User: Which surface of bacterial glutamate 5-kinase does this antibody Fv cover?

Target: MDCPCAARAGTLTVDAGAREAIVGGKRSLLPSGVRHVDGDFGRGDPVDLADAHGAVFARGLSAYDANELRRIAGRHTADIEAVLGYRYLDEAVHRDDLAVL

Starting design: VH: QVQLVQSGAEVVKPGASVKVSCKASGYTFTAYDFHWVRQAPGQGLEWIGSIFVPAGDTNYAQKFQGRATLTVDTSISTAYMELSRLRSDDTAVYYCTRYDDDTQEPFDVWGKGTTVTVSS VL: DIVMTQTPLSLSVTPGQPASISCKSSQSVYDEYYGDLLSWYLQKPGQSPQSLIYKVSNRASGVPDRFSGSGSGTDFTLKISRVEAEDVGVYYCGQLVNYTATFGSGTKVEIK

Predicted starting complex, target first:
């Protein structure tokens, strides 16, 4: 089963700096790069990554569920535990789980 | 040319609400956050809140949580700030400004301000 | 909210001389993708604020190179290498972490 072909459970709106890091630098999506979370999904579910203009540029597997991501969106990785009460992973979507389109 | 054109001056009584508009032109409205900043007479700048376009997510300074409401109407490229339960210390000039997500340059364009006077 | 503390509150400068303004934040203004999200603004008498510097050291469009910003962590500085008459006004630092903002109380710069 190919990640681009799987039913997408949501969309993460990603700021321009995070997009450049992912596309050009092959880096992970961190919570600080997430502007908005659309949809309902659980950990490990496929999501689209879109820029602020709505253009999808990548797809991946979410490390956190939708509600967790809404709470930590825009926050530094070091703040995850303070916000959620725990820290499962540092990334919203790990680079190994990302496919740039 | 990029412009943020604000609504005119308001004189309101304590306890009332005011709604200020900010019409954007000369750029793609959906690529920018809108921010509202006020300045009381003789005082510094005080951030009120922001709204992300088009999703509508808002953030408010703690002082204004529950009194300020930010909205947008994308069909006319206009942002709004409503402040309720006005007090005399809400007398200020209210500015709109924008945040360019593409360049990450905050507040590159400002409206000329809307004077709100709270008078009994 | 992140508190921004500016010093001095006012500054009187002989034309052509340098000026320096300090800004300290109550906590980190660091973004993992952009670095420190610290900006400087100028409000000239009777005008709306205008952008001077963003992300610590990047000059906004049209800002002369006599304006420079520096700093890291929680301590930031704006320098004007040679103050001119047109530089009169109130200078504010501001942070924009997580798309929220707070401003310093301002530094009034005057020509003596």
């Amino acid at each position: 089963m190919d990640c681009p072909c799987a039913a997408r459970a949501g969309t993460l709106t990603v700021d321009a700096g995070a997009r450049e890091a992912i596309v050009g630098g092959k880096r992970s999506l961190l919570p600080s790069g997430v502007r908005h979370v659309d949809g309902d999904f659980g950990r490990g579910d496929p999501v689209d990554l879109a820029d602020a203009h709505g253009a999808v540029f990548a797809r991946g597997l979410s490390a956190y569920d939708a509600n967790e991501l809404r709470r930590i969106a825009g926050r530094h990785t070091a703040d995850i535990e303070a916000v959620l009460g725990y820290r499962y992973l540092d990334e919203a979507v790990h680079r190994d789980d990302l496919a740039v389109l | 040319q990029v412009q943020l054109v604000q609504s005119g001056a308001e004189v309101v009584k304590p306890g009332a609400s005011v709604k200020v508009s900010c019409k954007a032109s000369g750029y793609t409205f959906t690529a920018y956050d809108f921010h509202w900043v006020r300045q009381a007479p003789g005082q510094g700048l005080e951030w009120i809140g922001s709204i992300f376009v088009p999703a509508g997510d808002t953030n408010y300074a703690q002082k204004f949580q529950g009194r300020a409401t930010l909205t947008v109407d994308t069909s006319i490229s206009t942002a709004y700030m409503e402040l309720s339960r006005l007090r005399s210390d809400d007398t200020a000039v209210y500015y709109c400004t924008r945040y360019d997500d593409d360049t990450q340059e905050p507040f590159d364009v400002w409206g000329k301000g809307t004077t709100v006077t709270v008078s009994s | 909210d992140i508190v921004m503390t500016q010093t001095p509150l006012s500054l009187s400068v002989t034309p052509g001389q340098p000026a320096s303004i300090s800004c300290k934040s109550s906590q980190s203004v660091y973004d993992e993708y952009y670095g420190d999200l610290l900006s400087w603004y100028l409000q000239k008498p009777g005008q709306s604020p205008q952008s001077l510097i963003y992300k610590v050291s990047n000059r906004a469009s049209g800002v002369p190179d006599r304006f420079s910003g520096s700093g890291s962590g929680t301590d930031f500085t704006l320098k004007i290498s040679r103050v001119e008459a047109e530089d009169v006004g109130v200078y504010y630092c501001g942070q924009l972490v997580n798309y929220t903002a707070t401003f310093g109380s301002g530094t009034k710069v005057e020509i003596k």

Model: The heavy chain (HC) covers the target's strand residues Thr13, Arg35 and His36, plus His53 in a loop. The light chain (LC) lies over Asp15, the helix at Gly17, the stretch from Arg27 to Gly33, and the region around His76. Every structure and binding effect here is a computer prediction, not a measurement. Numbering is sequential along each chain, and residues without HC or LC belong to the target.

User: LC Glu32 hydrogen-bonds to Ser32 and Thr77, while LC Tyr33 nestles among Gly17, Ala18, Ala21 and Leu30, bonding to the backbone of Ser28 and Leu30. What do LC E32Q and LC Y33H do?

Model: They are predicted to be severely damaging. No reliable pose emerges, so neither new contacts nor blame can be assigned.

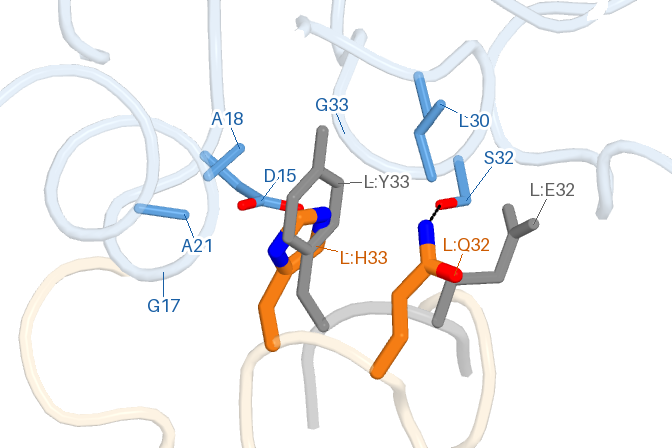
LC Y33H and LC E32Q near Gly17, Leu30 and Ser32, with old side chains gray, new ones orange and target residues blue. Dashes in these pictures mark polar contacts in a single prediction; a bond that most other predictions lack is treated as absent in the text.

User: What about LC Y33Q with LC N98Y, where the asparagine touches Gly74?

Model: This mutant ranks far worse and cannot be placed with confidence either. Losing the tyrosine's contacts is a plausible cause.

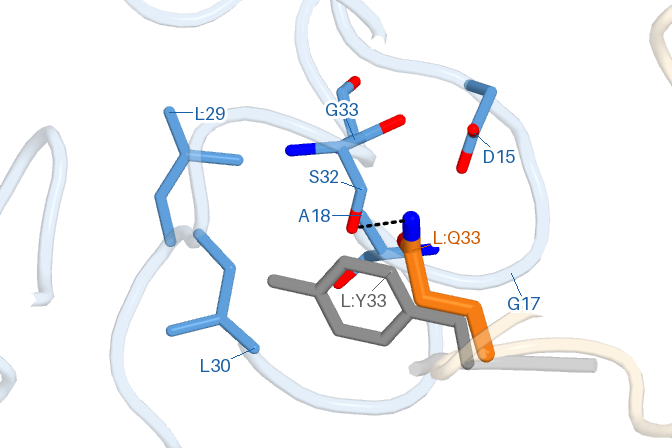
LC Y33Q near Gly17, Ala18 and Leu30.

User: HC Asp57 rests against His36 and hydrogen-bonds to it. Suppose HC D57S accompanies LC Y33Q?

Model: Computed binding goes down sharply, again without a dependable pose. Replacing LC Tyr33 is the common thread, though none of these mutants isolates it.

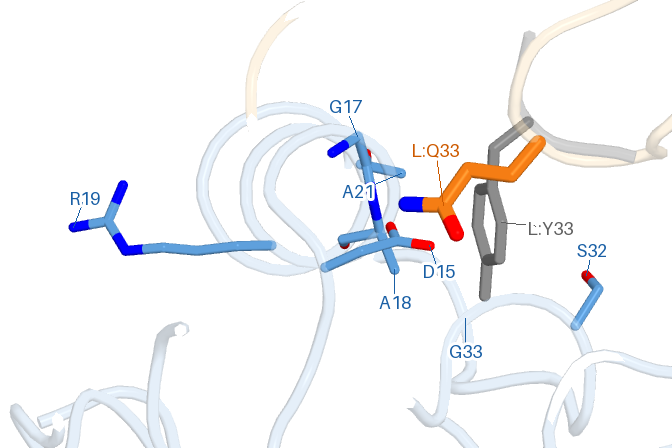
LC Y33Q, laid onto the earlier design's pose, near Gly17, Ala18 and Ala21.

User: LC Tyr99 hydrogen-bonds to Asp15 and leans on Arg35. How does LC Y99W fare with LC E32V?

Model: The mutant is expected to be a much weaker binder. Valine keeps only the Leu30 contact, and tryptophan touches Asp15 and Gly74 without the hydrogen bond. HC Phe52 also leaves Thr13. The lost polar bonds probably contribute.

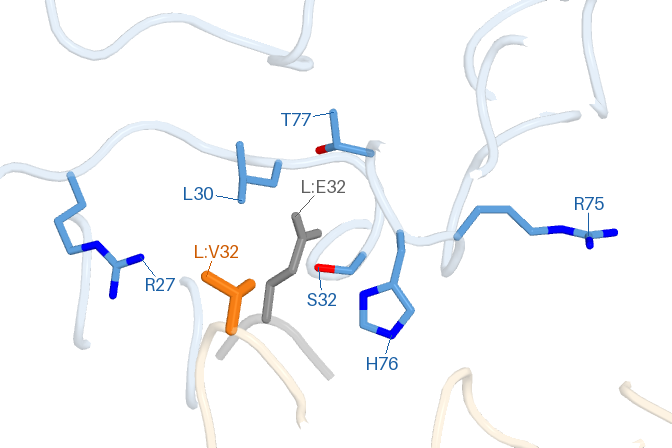
LC E32V near Leu30, Ser32 and Thr77.

User: And LC E32L with LC N98L, at the positions facing Thr77 and Gly74?

Model: That ranks worse. LC Leu98 reaches Ser32 and Gly74 through His76, but LC Leu32 touches only Leu30, and HC Asp101 loses its contacts with Asp15 and Ala16. Extra packing apparently cannot replace the hydrogen bonds.

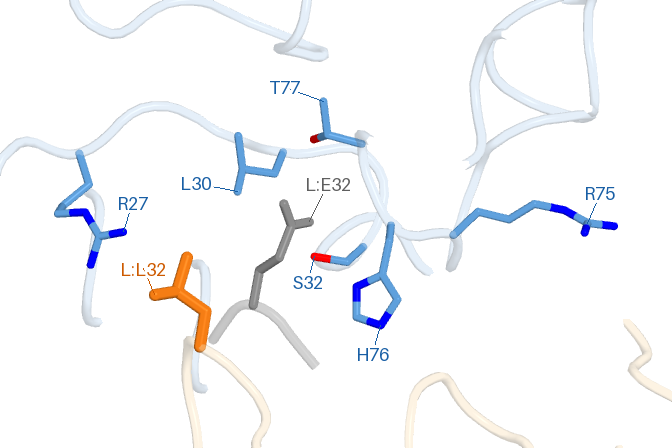
LC E32L near Leu30, His76 and Thr77.

User: HC Asp101 forms a salt bridge with Arg35 and bonds to the Ala16 backbone. What happens with HC D101S plus LC Y33H?

Model: The pair is predicted to be very damaging. Serine retains just a hydrogen bond to Arg35. Histidine touches only Gly17 and Ala18, seemingly too short to reach the backbone around Ser28.

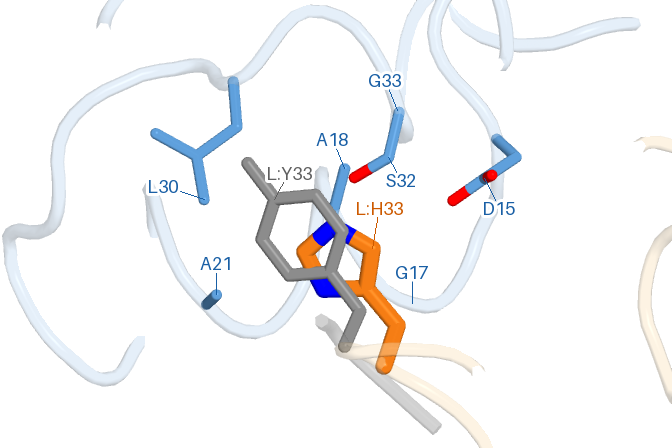
LC Y33H near Gly17, Ala18 and Leu30.

User: HC Ala31 grazes His53, and HC Phe52 lies against Thr13 and Arg35. What of HC A31V with HC F52V?

Model: Computed binding goes down steeply. HC Val31 now meets His53, but HC Val52 loses Thr13 and scarcely reaches Arg35. Valine is probably too small to cover this strand surface.

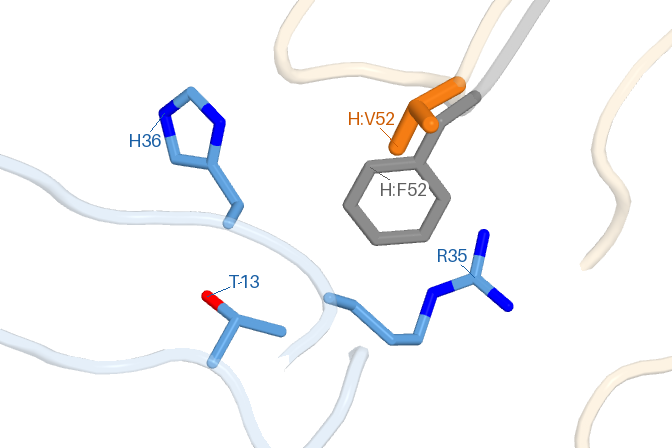
HC F52V near Thr13, Arg35 and His36.

User: HC Phe29 has no consistent target contact. What does HC F29N do alone?

Model: It is predicted to be advantageous, and this mutant replaces the starting design as the current lead. The asparagine settles against His53, suggesting that a smaller polar residue lets this part of CDR-H1 engage the target loop.

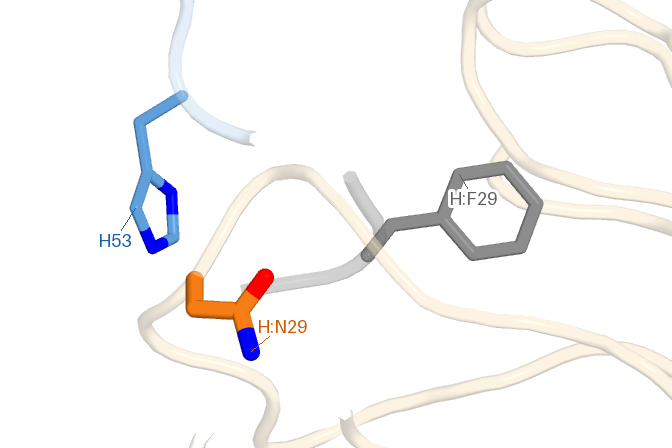
HC F29N near His53, with the old binder laid onto the new pose.

User: HC Gln104 brushes Ala16 and Gly17. How about HC Q104E with LC Y99F, at the tyrosine bonded to Asp15?

Model: This ranks worse than the current lead. The glutamate makes no lasting contact, while phenylalanine touches Arg35 and Gly74 but lacks the hydroxyl for Asp15. Either substitution could be responsible.

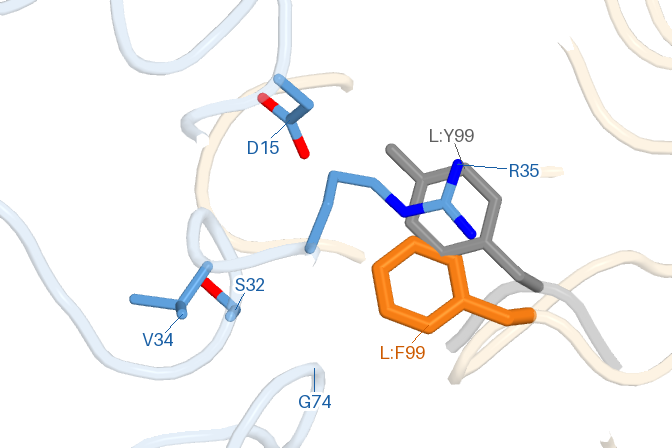
LC Y99F near Asp15, Arg35 and Gly74.

User: What if HC D57E and LC Y99R replace the residues bonded to His36 and Asp15?

Model: A weaker binder is expected. Glutamate keeps the His36 bond but loses the packing. Arginine forms a salt bridge with Asp15 and bonds to the Ser32 and Val34 backbone, yet sits near Arg35, where repulsion may offset those gains.

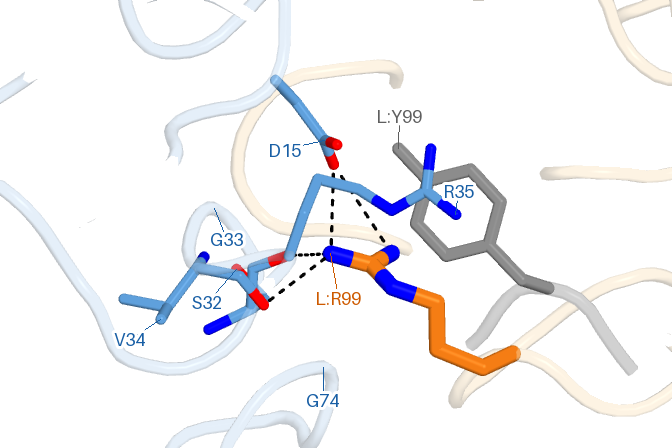
LC Y99R near Asp15, Ser32, Val34 and Arg35.

User: HC Asn29 touches His53, and HC Phe52 covers Thr13 and Arg35. How do HC N29R and HC F52H compare?

Model: Together they rank far worse. Arginine hydrogen-bonds to His53 and histidine to Arg35, but the Thr13 contact disappears and HC Asp57 no longer packs against His36. As with valine, losing the phenyl ring's coverage may be costly.

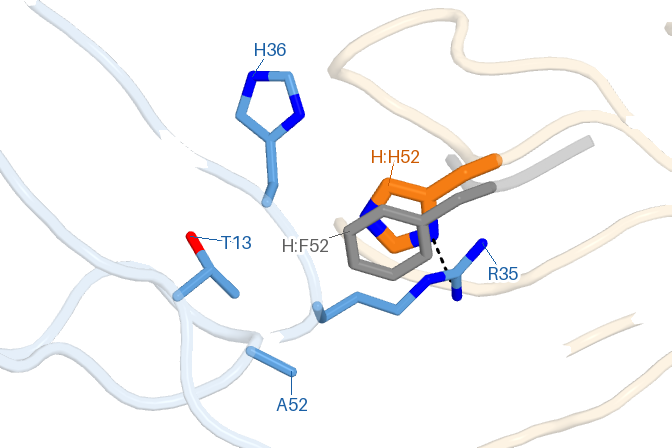
HC F52H near Thr13, Arg35 and His36.

User: HC Pro54 makes no regular contact. What about HC P54R with LC Y99F, at the tyrosine facing Asp15 and Arg35?

Model: Computed binding goes up, and both substitutions join the current lead. Arginine hydrogen-bonds to Thr13 and the Ala52 backbone, HC Ala31 closes on His53, and phenylalanine touches Arg35 and Gly74. Since LC Y99F appeared earlier in a poorer mutant, the arginine's long reach is the likelier cause, though it is not isolated.

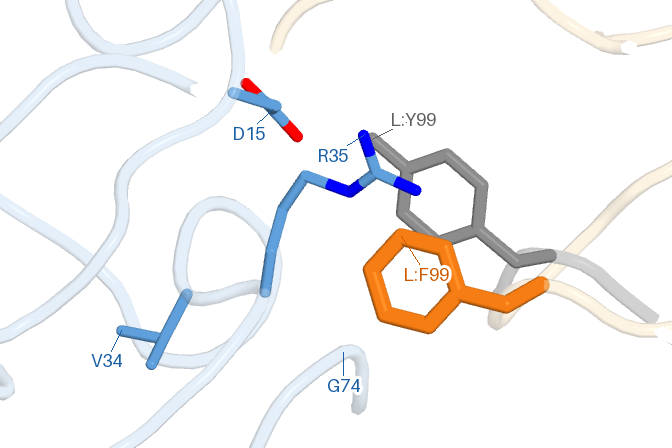
LC Y99F near Asp15, Val34, Arg35 and Gly74.

User: HC Gln104 now skims Ala16, Gly17 and Glu20. What does HC Q104E do by itself?

Model: It is predicted to be tolerated, leaving the current lead unchanged. The new carboxylate lies near Glu20, apparently too peripheral for the like charges to matter much.

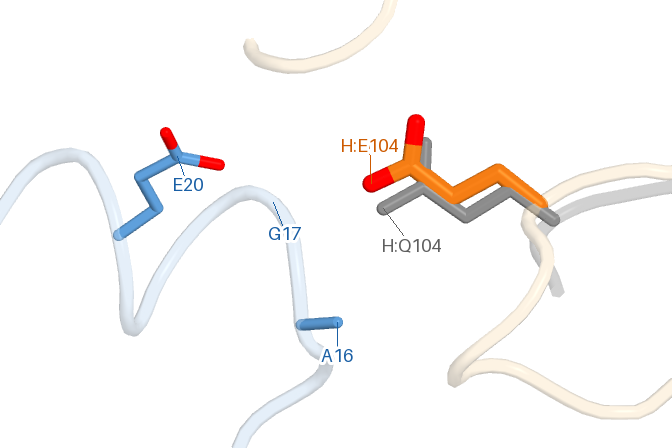
HC Q104E near Ala16, Gly17 and Glu20.

User: And HC N29E, beside His53, with LC Y33F, where the tyrosine bonds to the Ser28 and Leu30 backbone?

Model: That is predicted to be damaging. Glutamate hydrogen-bonds to His53, and phenylalanine keeps the packing but loses both backbone bonds. Filling this site may be insufficient without a hydrogen-bond donor, although the glutamate could share the blame.

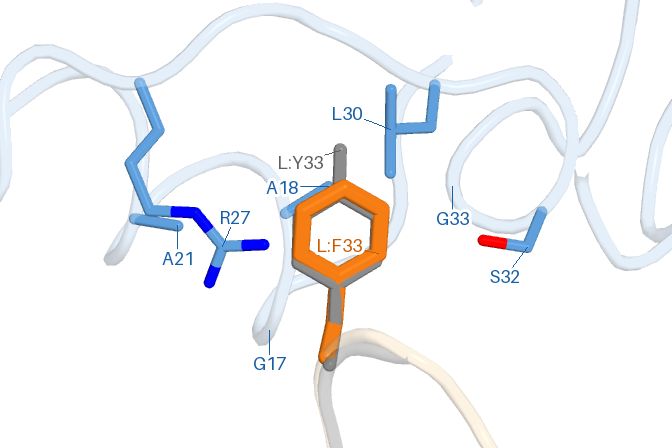
LC Y33F near Ala18, Ser28 and Leu30.

User: LC Asp31 just reaches Ser32. LC Tyr34 touches Asp15 and bonds to the Ala16 and Gly17 backbone. What follows from LC D31N with LC Y34R?

Model: The mutant is expected to be a stronger binder and becomes the current lead. Asparagine bonds to the Ser32 backbone, and arginine trades the tyrosine's bonds for a salt bridge with Asp15. Both the amide donor and the complementary charge plausibly help.

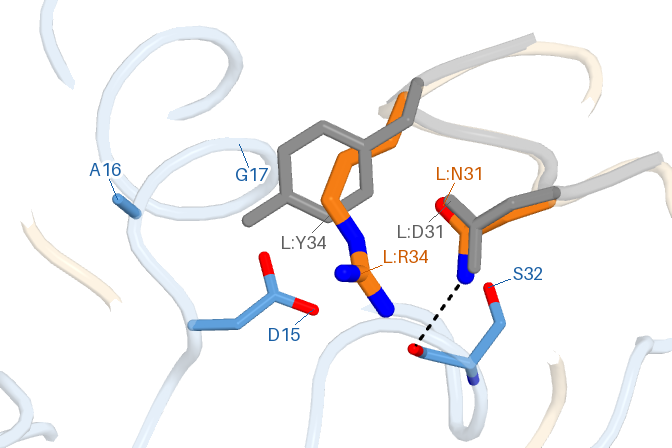
LC Y34R and LC D31N near Asp15, Gly17 and Ser32.

User: HC Asp57 still bonds to His36, and LC Glu32 to Ser32 and Thr77. What about HC D57Y with LC E32D?

Model: Computed binding goes down. Tyrosine touches His36 without a hydrogen bond, and HC Phe52 leaves Arg35. Aspartate bonds to Ser32 and His76 but misses Thr77, probably because it is one carbon shorter.

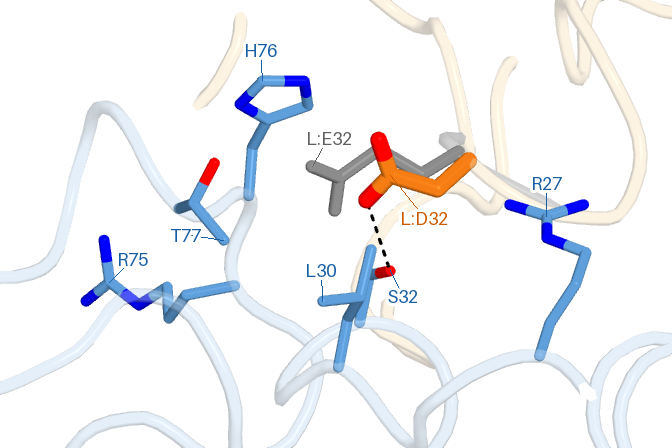
LC E32D near Ser32, His76 and Thr77.

User: HC Arg54 bonds to Thr13 and the Ala52 backbone, and now rests against Ala52 and His53. How does HC R54H fare?

Model: It ranks about the same, so arginine stays. Histidine keeps only the Ala52 backbone bond, which suggests that the other contacts are dispensable.

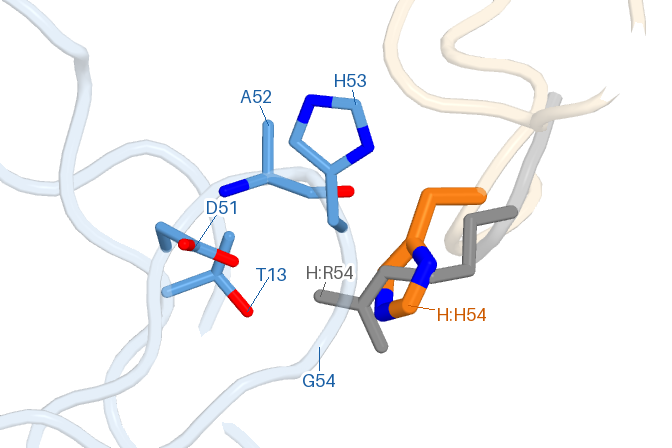
HC R54H near Thr13, Ala52 and His53.

User: LC Tyr30 grazes His76, and LC Tyr33 remains between Ala18 and Leu30. What of LC Y30H with LC Y33R?

Model: The pair is predicted to be tolerated, with no clear gain, and is not carried forward. Histidine still only grazes His76. Arginine keeps much of the packing and the Ser28 backbone bond, despite nearby Arg27. It seems to combine the reach that histidine and glutamine lack with the donor that phenylalanine lacks, though the surrounding design has also changed.

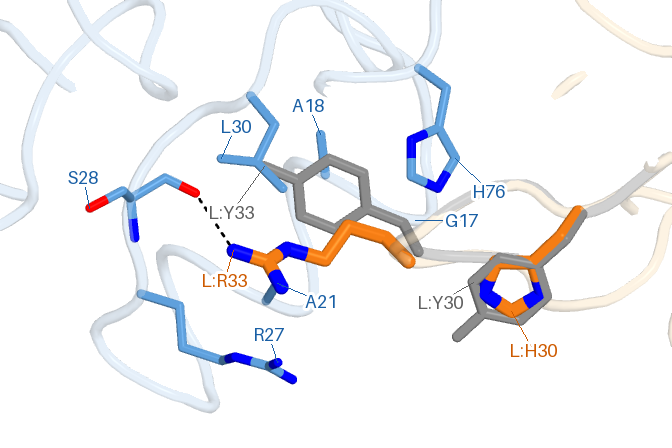
LC Y33R and LC Y30H near Arg27, Ser28, Leu30 and His76.

User: Which design ranks best overall?

Model: The one carrying HC F29N, HC P54R, LC D31N, LC Y34R and LC Y99F, which ranks far better than the start and has a confidently predicted interface.

Final design: VH: QVQLVQSGAEVVKPGASVKVSCKASGYTNTAYDFHWVRQAPGQGLEWIGSIFVRAGDTNYAQKFQGRATLTVDTSISTAYMELSRLRSDDTAVYYCTRYDDDTQEPFDVWGKGTTVTVSS VL: DIVMTQTPLSLSVTPGQPASISCKSSQSVYNEYRGDLLSWYLQKPGQSPQSLIYKVSNRASGVPDRFSGSGSGTDFTLKISRVEAEDVGVYYCGQLVNFTATFGSGTKVEIK

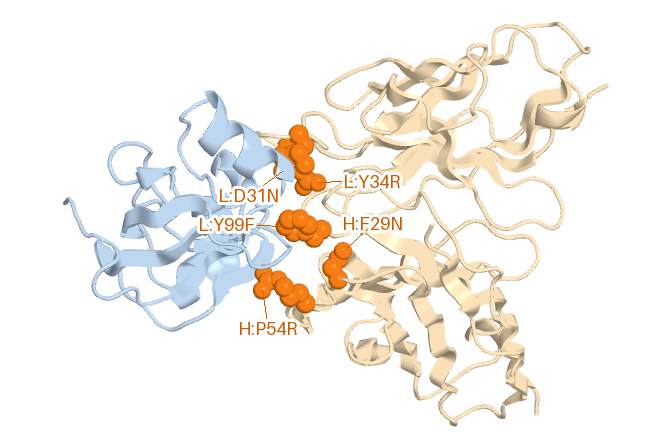
The final complex, with the target pale blue, the binder pale orange and side chains that differ from the start as orange spheres.

User: What does this target want from a binder?

Model: In CDR-L1, the predictions favor a long side chain at LC 33 that packs and donates a hydrogen bond to the Ser28 backbone, and glutamate at LC 32 to span Ser32 and Thr77. They also favor LC Asn31 together with LC Arg34, which pairs with Asp15.

On the heavy chain, they favor asparagine at HC 29 beside His53, phenylalanine at HC 52 over Thr13 and Arg35, and a donor at HC 54 for the Ala52 backbone. The best design also keeps HC Asp33 paired with Arg35, HC Asp57 bonded to His36 and HC Asp101 bonded to the Ala16 backbone.

What to avoid is less certain, because those substitutions come in pairs. The predictions disfavor shorter or donor-free residues at LC 33, uncharged or shorter ones at LC 32, smaller ones at HC 52, and tryptophan or arginine at LC 99 beside Arg35.